The target is a conserved domain protein from Aquificota.

Target sequence: MEIKVKYRGKEQVLRFDKEKVTASDILKALGLSSEHAFVAKNGEIASEDEIISPEDSIKVVNAISGG

Starting nanobody, numbered sequentially along the chain: QVQLQESGGGLVQAGGSLRLSCAASERLDSFYAMGWFRQGPGKEREFAAAINFRDGSTYYADSVKGRFTISRDNDKNTVYLQMNSLKPDDTAVYYCAATTIRSPLLLYFIDAYDYWGQGTQVTVSS

Folding the sequences together gives this model.
């Protein structure tokens, strides 16, 4: 499954060898901690276990500690 | 497609005031929020202020609270930053930004904003 994500103003495609991809999988693929980063699915924050589809608009926000 | 255009920057003496404007090419309610970020010499771009268009809530960095006021004019598709009691440390390029992410928690973070203006220079002399 391929998921298009927008991160730091750039689009990239993440590839997953599984049928169910979660928001946590997106963060892990980008090397980000769920403690300091968020996935927005179609404009709303997704929980870490929320399922992501190729049709979703996906944006990743890296929220650095202290900010 | 979406365009943001800042104006109102310039040179001002410490203690003075400036009002920045950011005109959007679309209605403000097509976004969740707009905000202002600033980048001083040799510094990283940092959050200054934001306004949520759902309920009009405003958000400020601690460094500008009580001195800066963010506001909007829906009829002009424009957001303003009133900057009072300016200090030399407020010298920066000020950037207008907009987001469609519907979370107030994320408005402080640069990565939440998809649309950016080109910036306007504010210089505060002592």

The structures and binding effects described here, however plausible, are predictions rather than measurements.

## Design 1: F109→Y

The first edit, F109→Y, added a hydroxyl to a ring in the nanobody's CDR3 that lay against target A63. It was predicted to be neutral and was not kept. The tyrosine touched target V61 as well as A63, while binder D114 stopped packing against target K59. Either ring apparently suited this nonpolar patch.

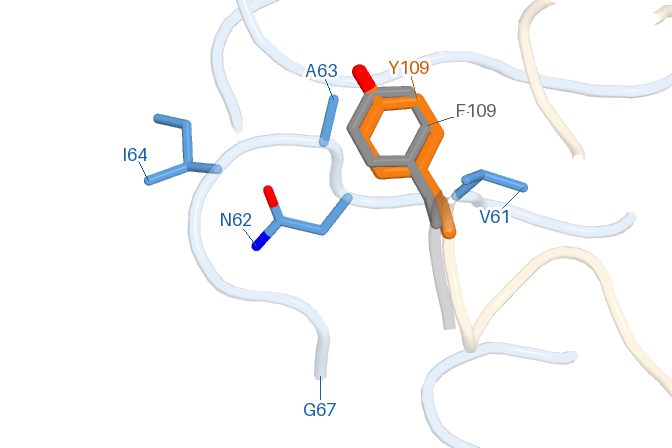
F109→Y near target V61, N62 and A63, with the old side chain in gray, the new one in orange and target residues in blue. Each close-up shows one of several predicted models, with close polar atoms joined by dashes; only those that persist from model to model count as bonds in the text.

## Design 2: D111→S

D111→S shortened a CDR3 aspartate that rested on target V61 and hydrogen-bonded to the backbone of N62. The edit was predicted to be deleterious and was dropped. No reliable bound structure emerged. Serine, shorter and uncharged, may have been a poor substitute in that backbone bond.

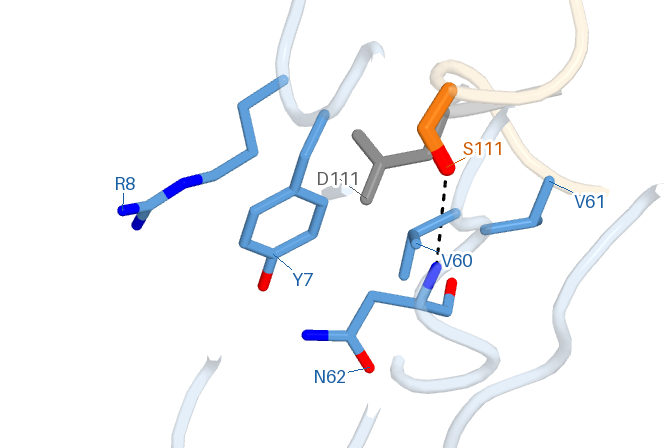
D111→S beside target R8, V61 and N62.

## Design 3: I101→L

In CDR3, I101→L moved the branch point of a side chain touching target A40 and K59. The prediction was neutral, so isoleucine stayed. Leucine met target G43 instead, and packing was lost between binder A112 and target V61 and between binder D114 and target K59. The position seemed to tolerate either hydrophobic shape.

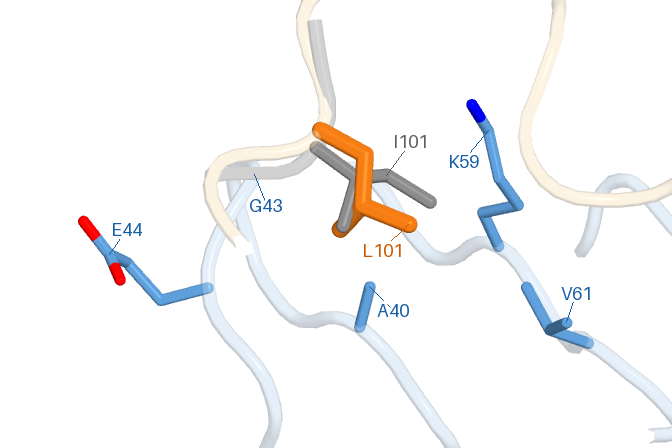
I101→L among target A40, G43 and K59.

## Design 4: Y113→D

Y113→D replaced a CDR3 tyrosine that only grazed target K59. Predicted to be deleterious, it was discarded. The complex could not be modelled with confidence, which so faint a contact does not explain. The ring may have supported the loop's own shape.

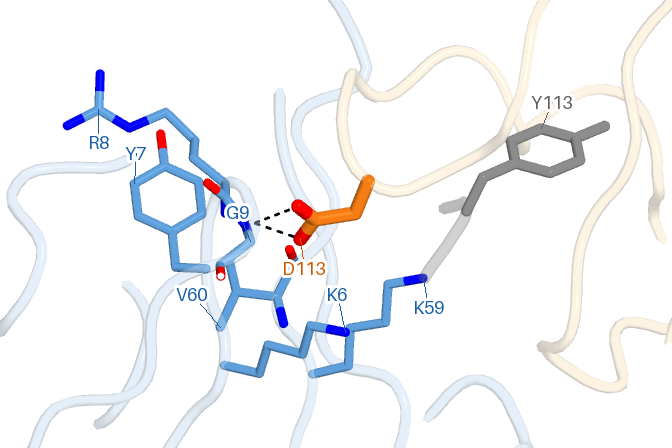
Y113→D near target K6, R8 and K59.

## Design 5: T100→D/L105→Q

T100→D/L105→Q altered two CDR3 residues: T100 brushed target G43, and L105 had no lasting contact. The pair was predicted to be beneficial and became the working design.

D100 lightly touched target G43 and K59, and Q105 settled against target I45. Binder S103 gained a hydrogen bond to the target's I45 backbone and F109 reached target V61, although A112 and D114 lost packing against target V61 and K59, respectively. An acid near lysine and closer contact around I45 could both have helped, but neither edit was tested alone.

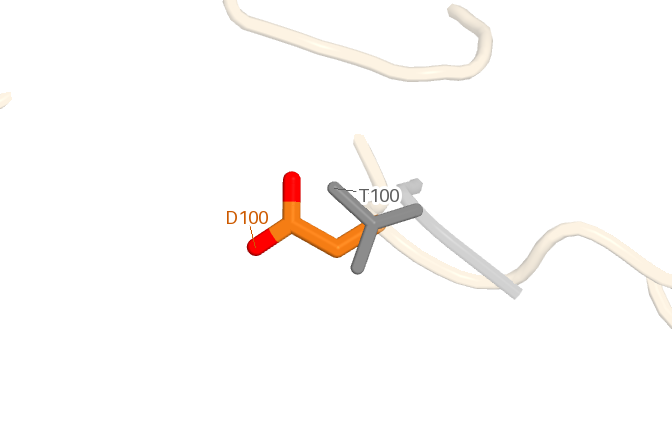
T100→D, with no target residue close enough to be drawn.

## Design 6: S103→F/F109→E

S103→F/F109→E changed a serine that hydrogen-bonded to target E44 and the I45 backbone, and a ring that covered target V61 and A63. The result was predicted to be strongly deleterious, and both edits were rejected. The model found no convincing placement. Phenylalanine lacks serine's hydroxyl and glutamate brings charge to a nonpolar patch, so either could have been responsible.

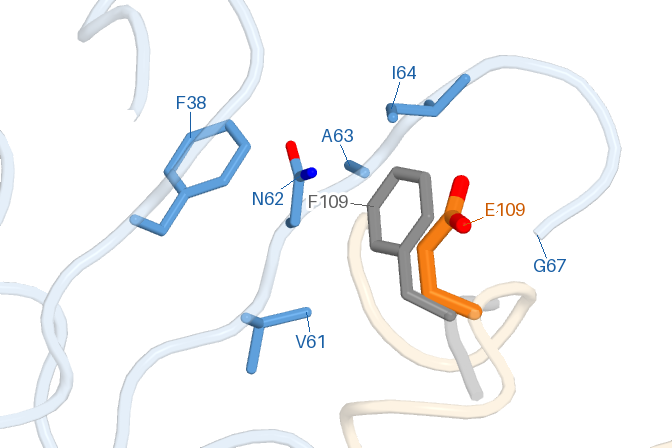
F109→E near target F38, V61 and A63.

## Design 7: F109→Y

F109→Y was tried again, now with the phenylalanine contacting both target V61 and A63. It was predicted to be neutral, leaving the working design unchanged. Tyrosine touched the same residues, suggesting that the ring mattered more than the hydroxyl.

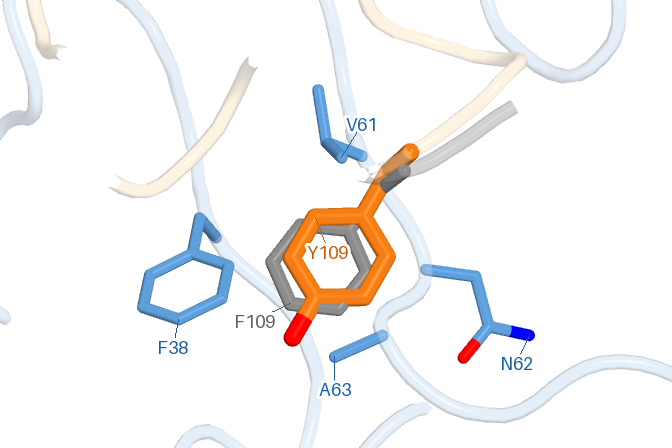
F109→Y beside target F38, V61 and A63.

## Design 8: F53→V/F109→Y/I110→P

F53→V/F109→Y/I110→P combined the same ring edit over target V61 and A63 with edits at CDR2 F53 and CDR3 I110, neither of which consistently touched the target. Together they were predicted to be beneficial, and all were carried forward.

Y109 now also reached target F38, while V53 and P110 made no stable contact. Because tyrosine alone had been neutral, the gain probably needed at least one of the other edits. Proline restricts the backbone and might have helped position the neighboring ring.

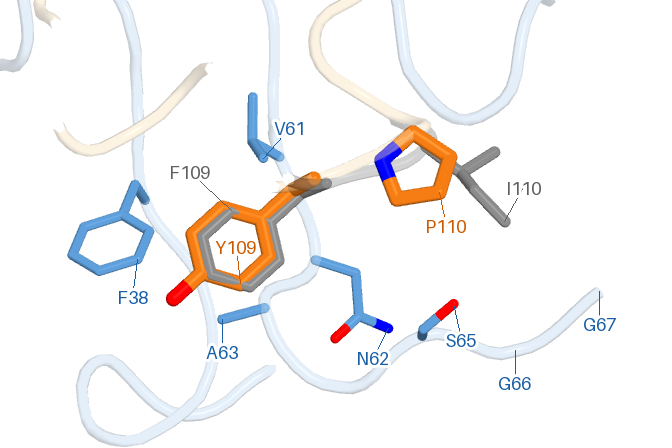
F109→Y/I110→P near target F38, V61 and A63.

## Design 9: Y109→W

Y109→W enlarged the ring lying on target F38, V61 and A63. This was predicted to be deleterious, and tyrosine was retained. Tryptophan kept V61 and A63 but lost F38, perhaps because its fused rings fitted the patch less well than a single ring.

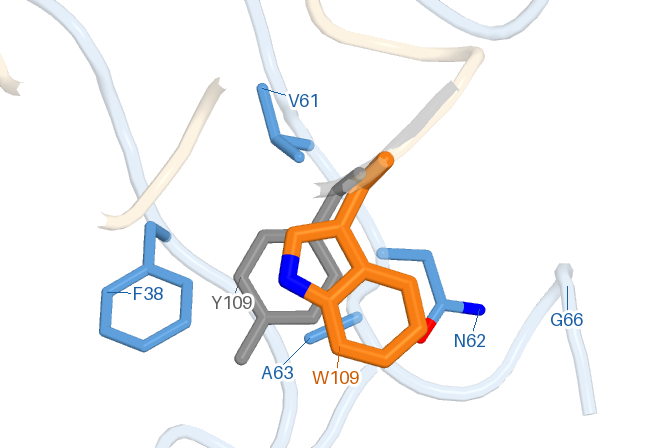
Y109→W beside target F38, V61 and A63.

## Design 10: R102→I/P104→K/Y109→F

R102→I/P104→K/Y109→F lay entirely in CDR3. R102 formed a salt bridge with target E44 and hydrogen bonds to the N42 and G43 backbone, P104 had no regular partner, and Y109 covered target F38, V61 and A63. The combination was predicted to be deleterious and was set aside.

I102 kept the backbone-to-backbone bond with target G43 but lost the salt bridge and the N42 bond. K104 found no partner, and F109 lost target F38. These losses plausibly outweighed new hydrogen bonds from binder T99 and S103 to target K59 and G43, respectively.

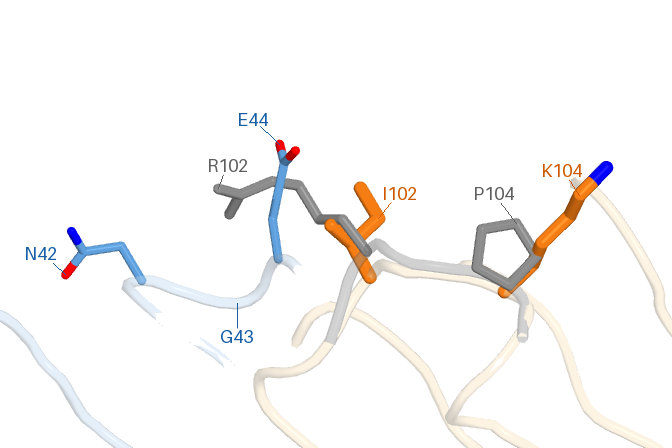
R102→I/P104→K near target N42, G43 and E44.

## Design 11: D111→L/D114→W

D111→L/D114→W replaced two CDR3 acids, the first bonded to the target's N62 backbone and the second salt-bridged to target K6 and K59. A strongly deleterious effect was predicted, and neither was kept. The bound structure became uncertain, probably because these hydrophobic side chains could not reproduce the polar interactions.

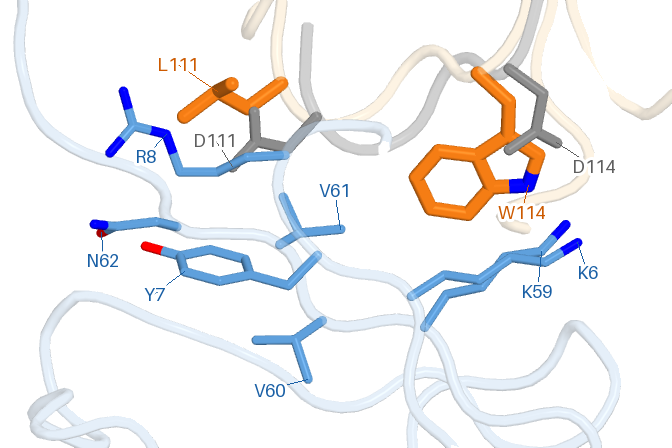
D111→L/D114→W near target K6, K59 and N62.

## Design 12: D29→S/R102→I/Q105→A

D29→S/R102→I/Q105→A changed a CDR1 residue without steady contacts, the arginine gripping target N42 through E44, and the glutamine resting on target I45. The design was predicted to be deleterious and was not adopted.

Isoleucine again lost the bridge to target E44 and the bond to N42. A105 scarcely reached target I45, and S29 stayed out of contact. Binder S103 gained a backbone bond to target G43, apparently without compensating. The recurring loss of arginine made it a suspect, though it was never replaced alone.

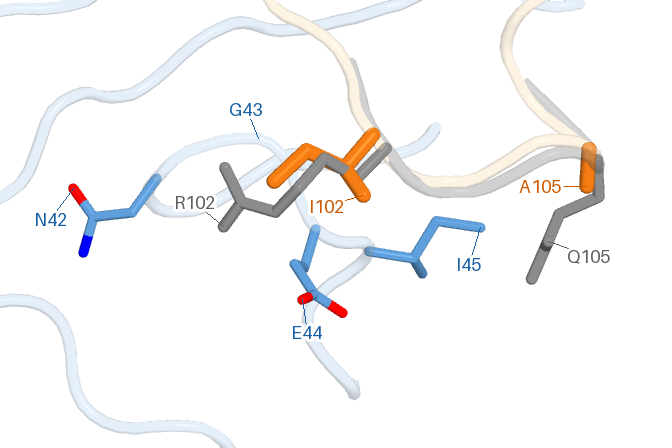
R102→I/Q105→A beside target N42, E44 and I45.

## Design 13: D100→H/R102→L/D114→E

D100→H/R102→L/D114→E altered three salt-bridging residues. In the working design, D100 paired with target K59, R102 with E44, and D114 with K6 and K59. The edits were predicted to be highly deleterious and were abandoned. No dependable complex was obtained. Two complementary charges had gone, and glutamate's extra length may have misplaced the third.

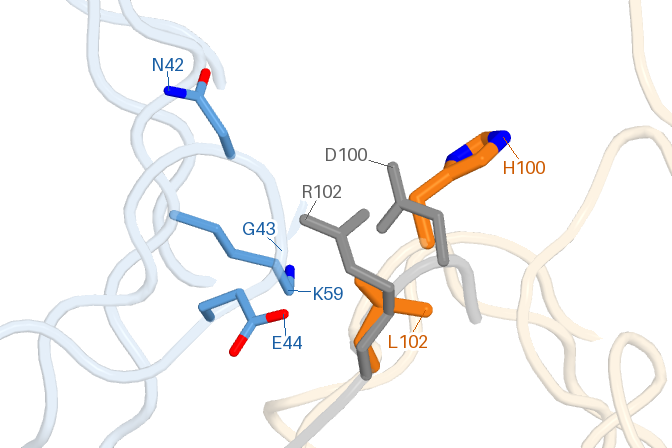
R102→L/D100→H near target N42, E44 and K59.

## Design 14: S103→T/Y109→E/D114→V

S103→T/Y109→E/D114→V affected the serine bonded to the target's I45 backbone, the ring on target F38, V61 and A63, and the acid between target K6 and K59. The prediction was strongly deleterious, so the working design stood. The nanobody could not be placed reliably. Charging the nonpolar contact and removing the lysines' partner were both plausible causes, leaving threonine's effect unknown.

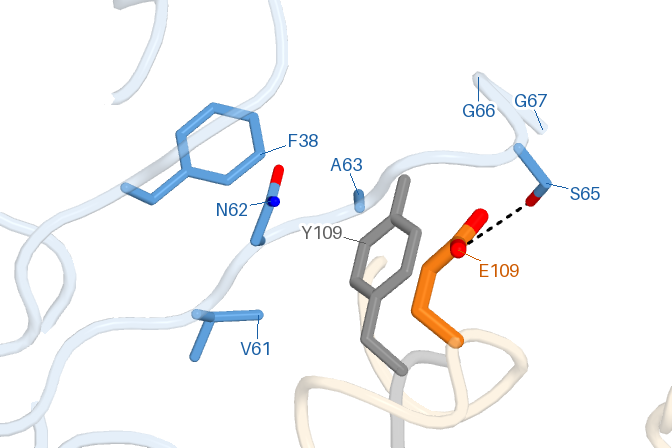
Y109→E near target F38, V61 and A63.

## Design 15: R102→K/A112→I

R102→K/A112→I exchanged the arginine at target N42 through E44 and enlarged a CDR3 alanine whose backbone hydrogen-bonded to target K59. This pair was predicted to be severely deleterious and was rejected. There was no trustworthy structure to inspect. Lysine keeps the charge but lacks arginine's broad hydrogen-bonding group, and isoleucine may have crowded a close backbone approach.

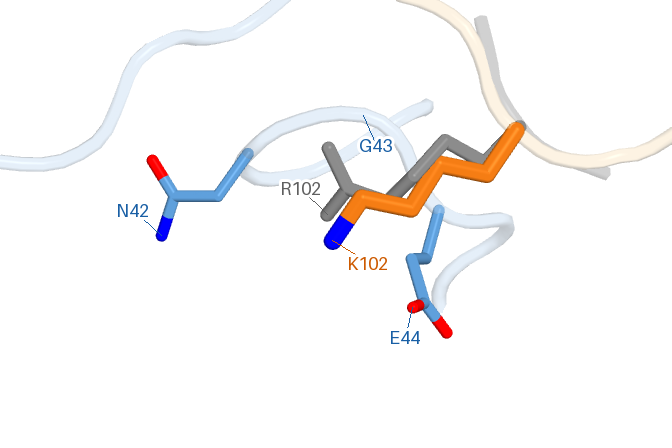
R102→K beside target N42, G43 and E44.

## Design 16: R102→G/S103→K

R102→G/S103→K changed the adjacent residues holding the target's N42 to I45 stretch. Predicted to be strongly deleterious, it went no further. The model settled on no clear binding mode. Glycine removed the arginine's side-chain bonds and may have loosened the loop, while lysine was perhaps too long for serine's place.

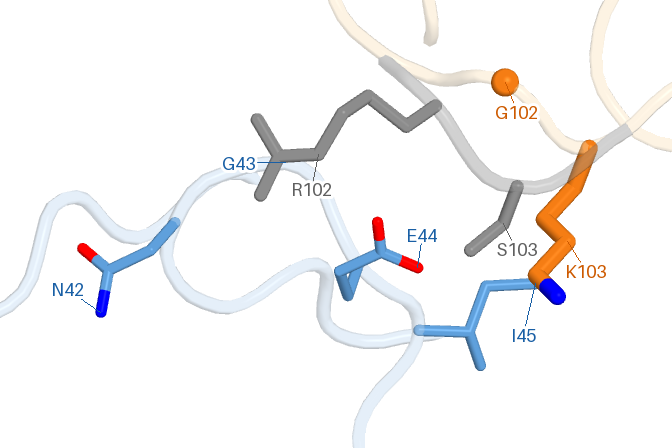
S103→K/R102→G along target N42 to I45.

## Design 17: Y32→E

Y32→E put an acid in CDR1, replacing a tyrosine with no persistent target contact. It was predicted to be beneficial and joined the working design.

E32 made no steady contact either, but CDR3's contacts shifted. T99 hydrogen-bonded to target K59, I101 met target A40, and S103 formed a backbone bond with target G43, while I101 and R102 stopped packing against G43. The effect was presumably indirect, through loop shape or longer-range electrostatics.

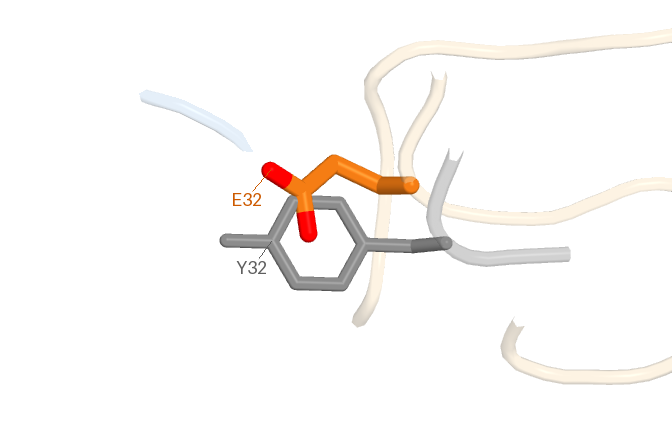
Y32→E, with no target residue near enough to be drawn.

## Design 18: R102→K/L106→F/D114→G

R102→K/L106→F/D114→G changed the arginine paired with target E44, a CDR3 leucine nestled against target F38 and I45, and the aspartate bridging target K6 and K59. It was predicted to be strongly deleterious and was discarded. No credible complex resulted. Lost salt bridges at 114, altered bonding at 102 or crowding at 106 could each have contributed.

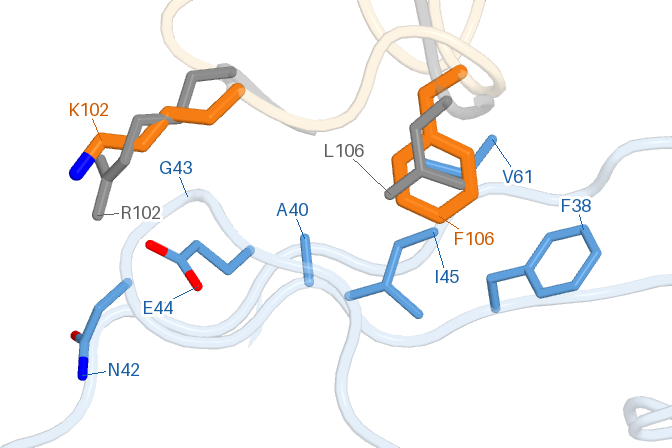
R102→K/L106→F near target F38, E44 and I45.

## What the predictions favor

Design 17 was the best overall, carrying Y32→E/F53→V/T100→D/L105→Q/F109→Y/I110→P. It was predicted to be a large improvement on the start, though its interface was modelled with only moderate confidence.

Final nanobody: QVQLQESGGGLVQAGGSLRLSCAASERLDSFEAMGWFRQGPGKEREFAAAINVRDGSTYYADSVKGRFTISRDNDKNTVYLQMNSLKPDDTAVYYCAATDIRSPQLLYYPDAYDYWGQGTQVTVSS

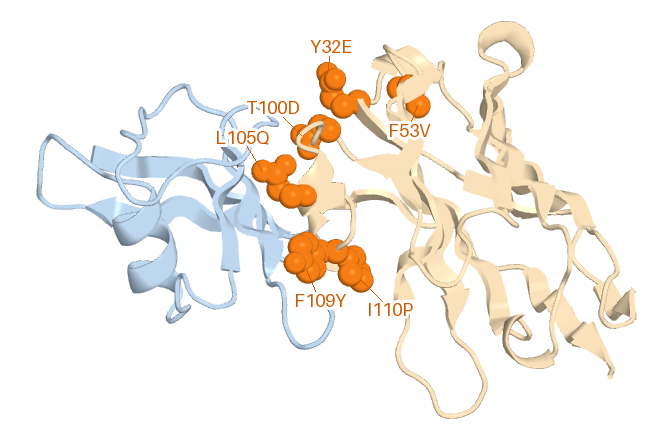
The final complex, with the target in pale blue, the binder in pale orange and side chains that differ from the start as orange spheres.

CDR3 carried the modelled interface. Against the target's basic residues, the predictions favor aspartates: binder D100 for K59, D114 for K6 and K59, and D111 for R8 and the N62 backbone. Along the target's N42 to I45 stretch, they favor arginine at binder position 102 and a small hydrogen-bonding serine at 103, with Q105 resting on I45.

For the target's nonpolar surface at F38, A40, I45, V61 and A63, they favor moderately sized side chains: isoleucine or leucine at binder position 101, leucine at 106, a small alanine at 112 and a single aromatic ring at 109. Residues outside the interface also deserve attention, as E32 showed.

The predictions argue against serine at 111, aspartate at 113 and tryptophan at 109. They also discourage replacing R102, S103 or D114, or putting an acid at 109, although that evidence came only from combined edits.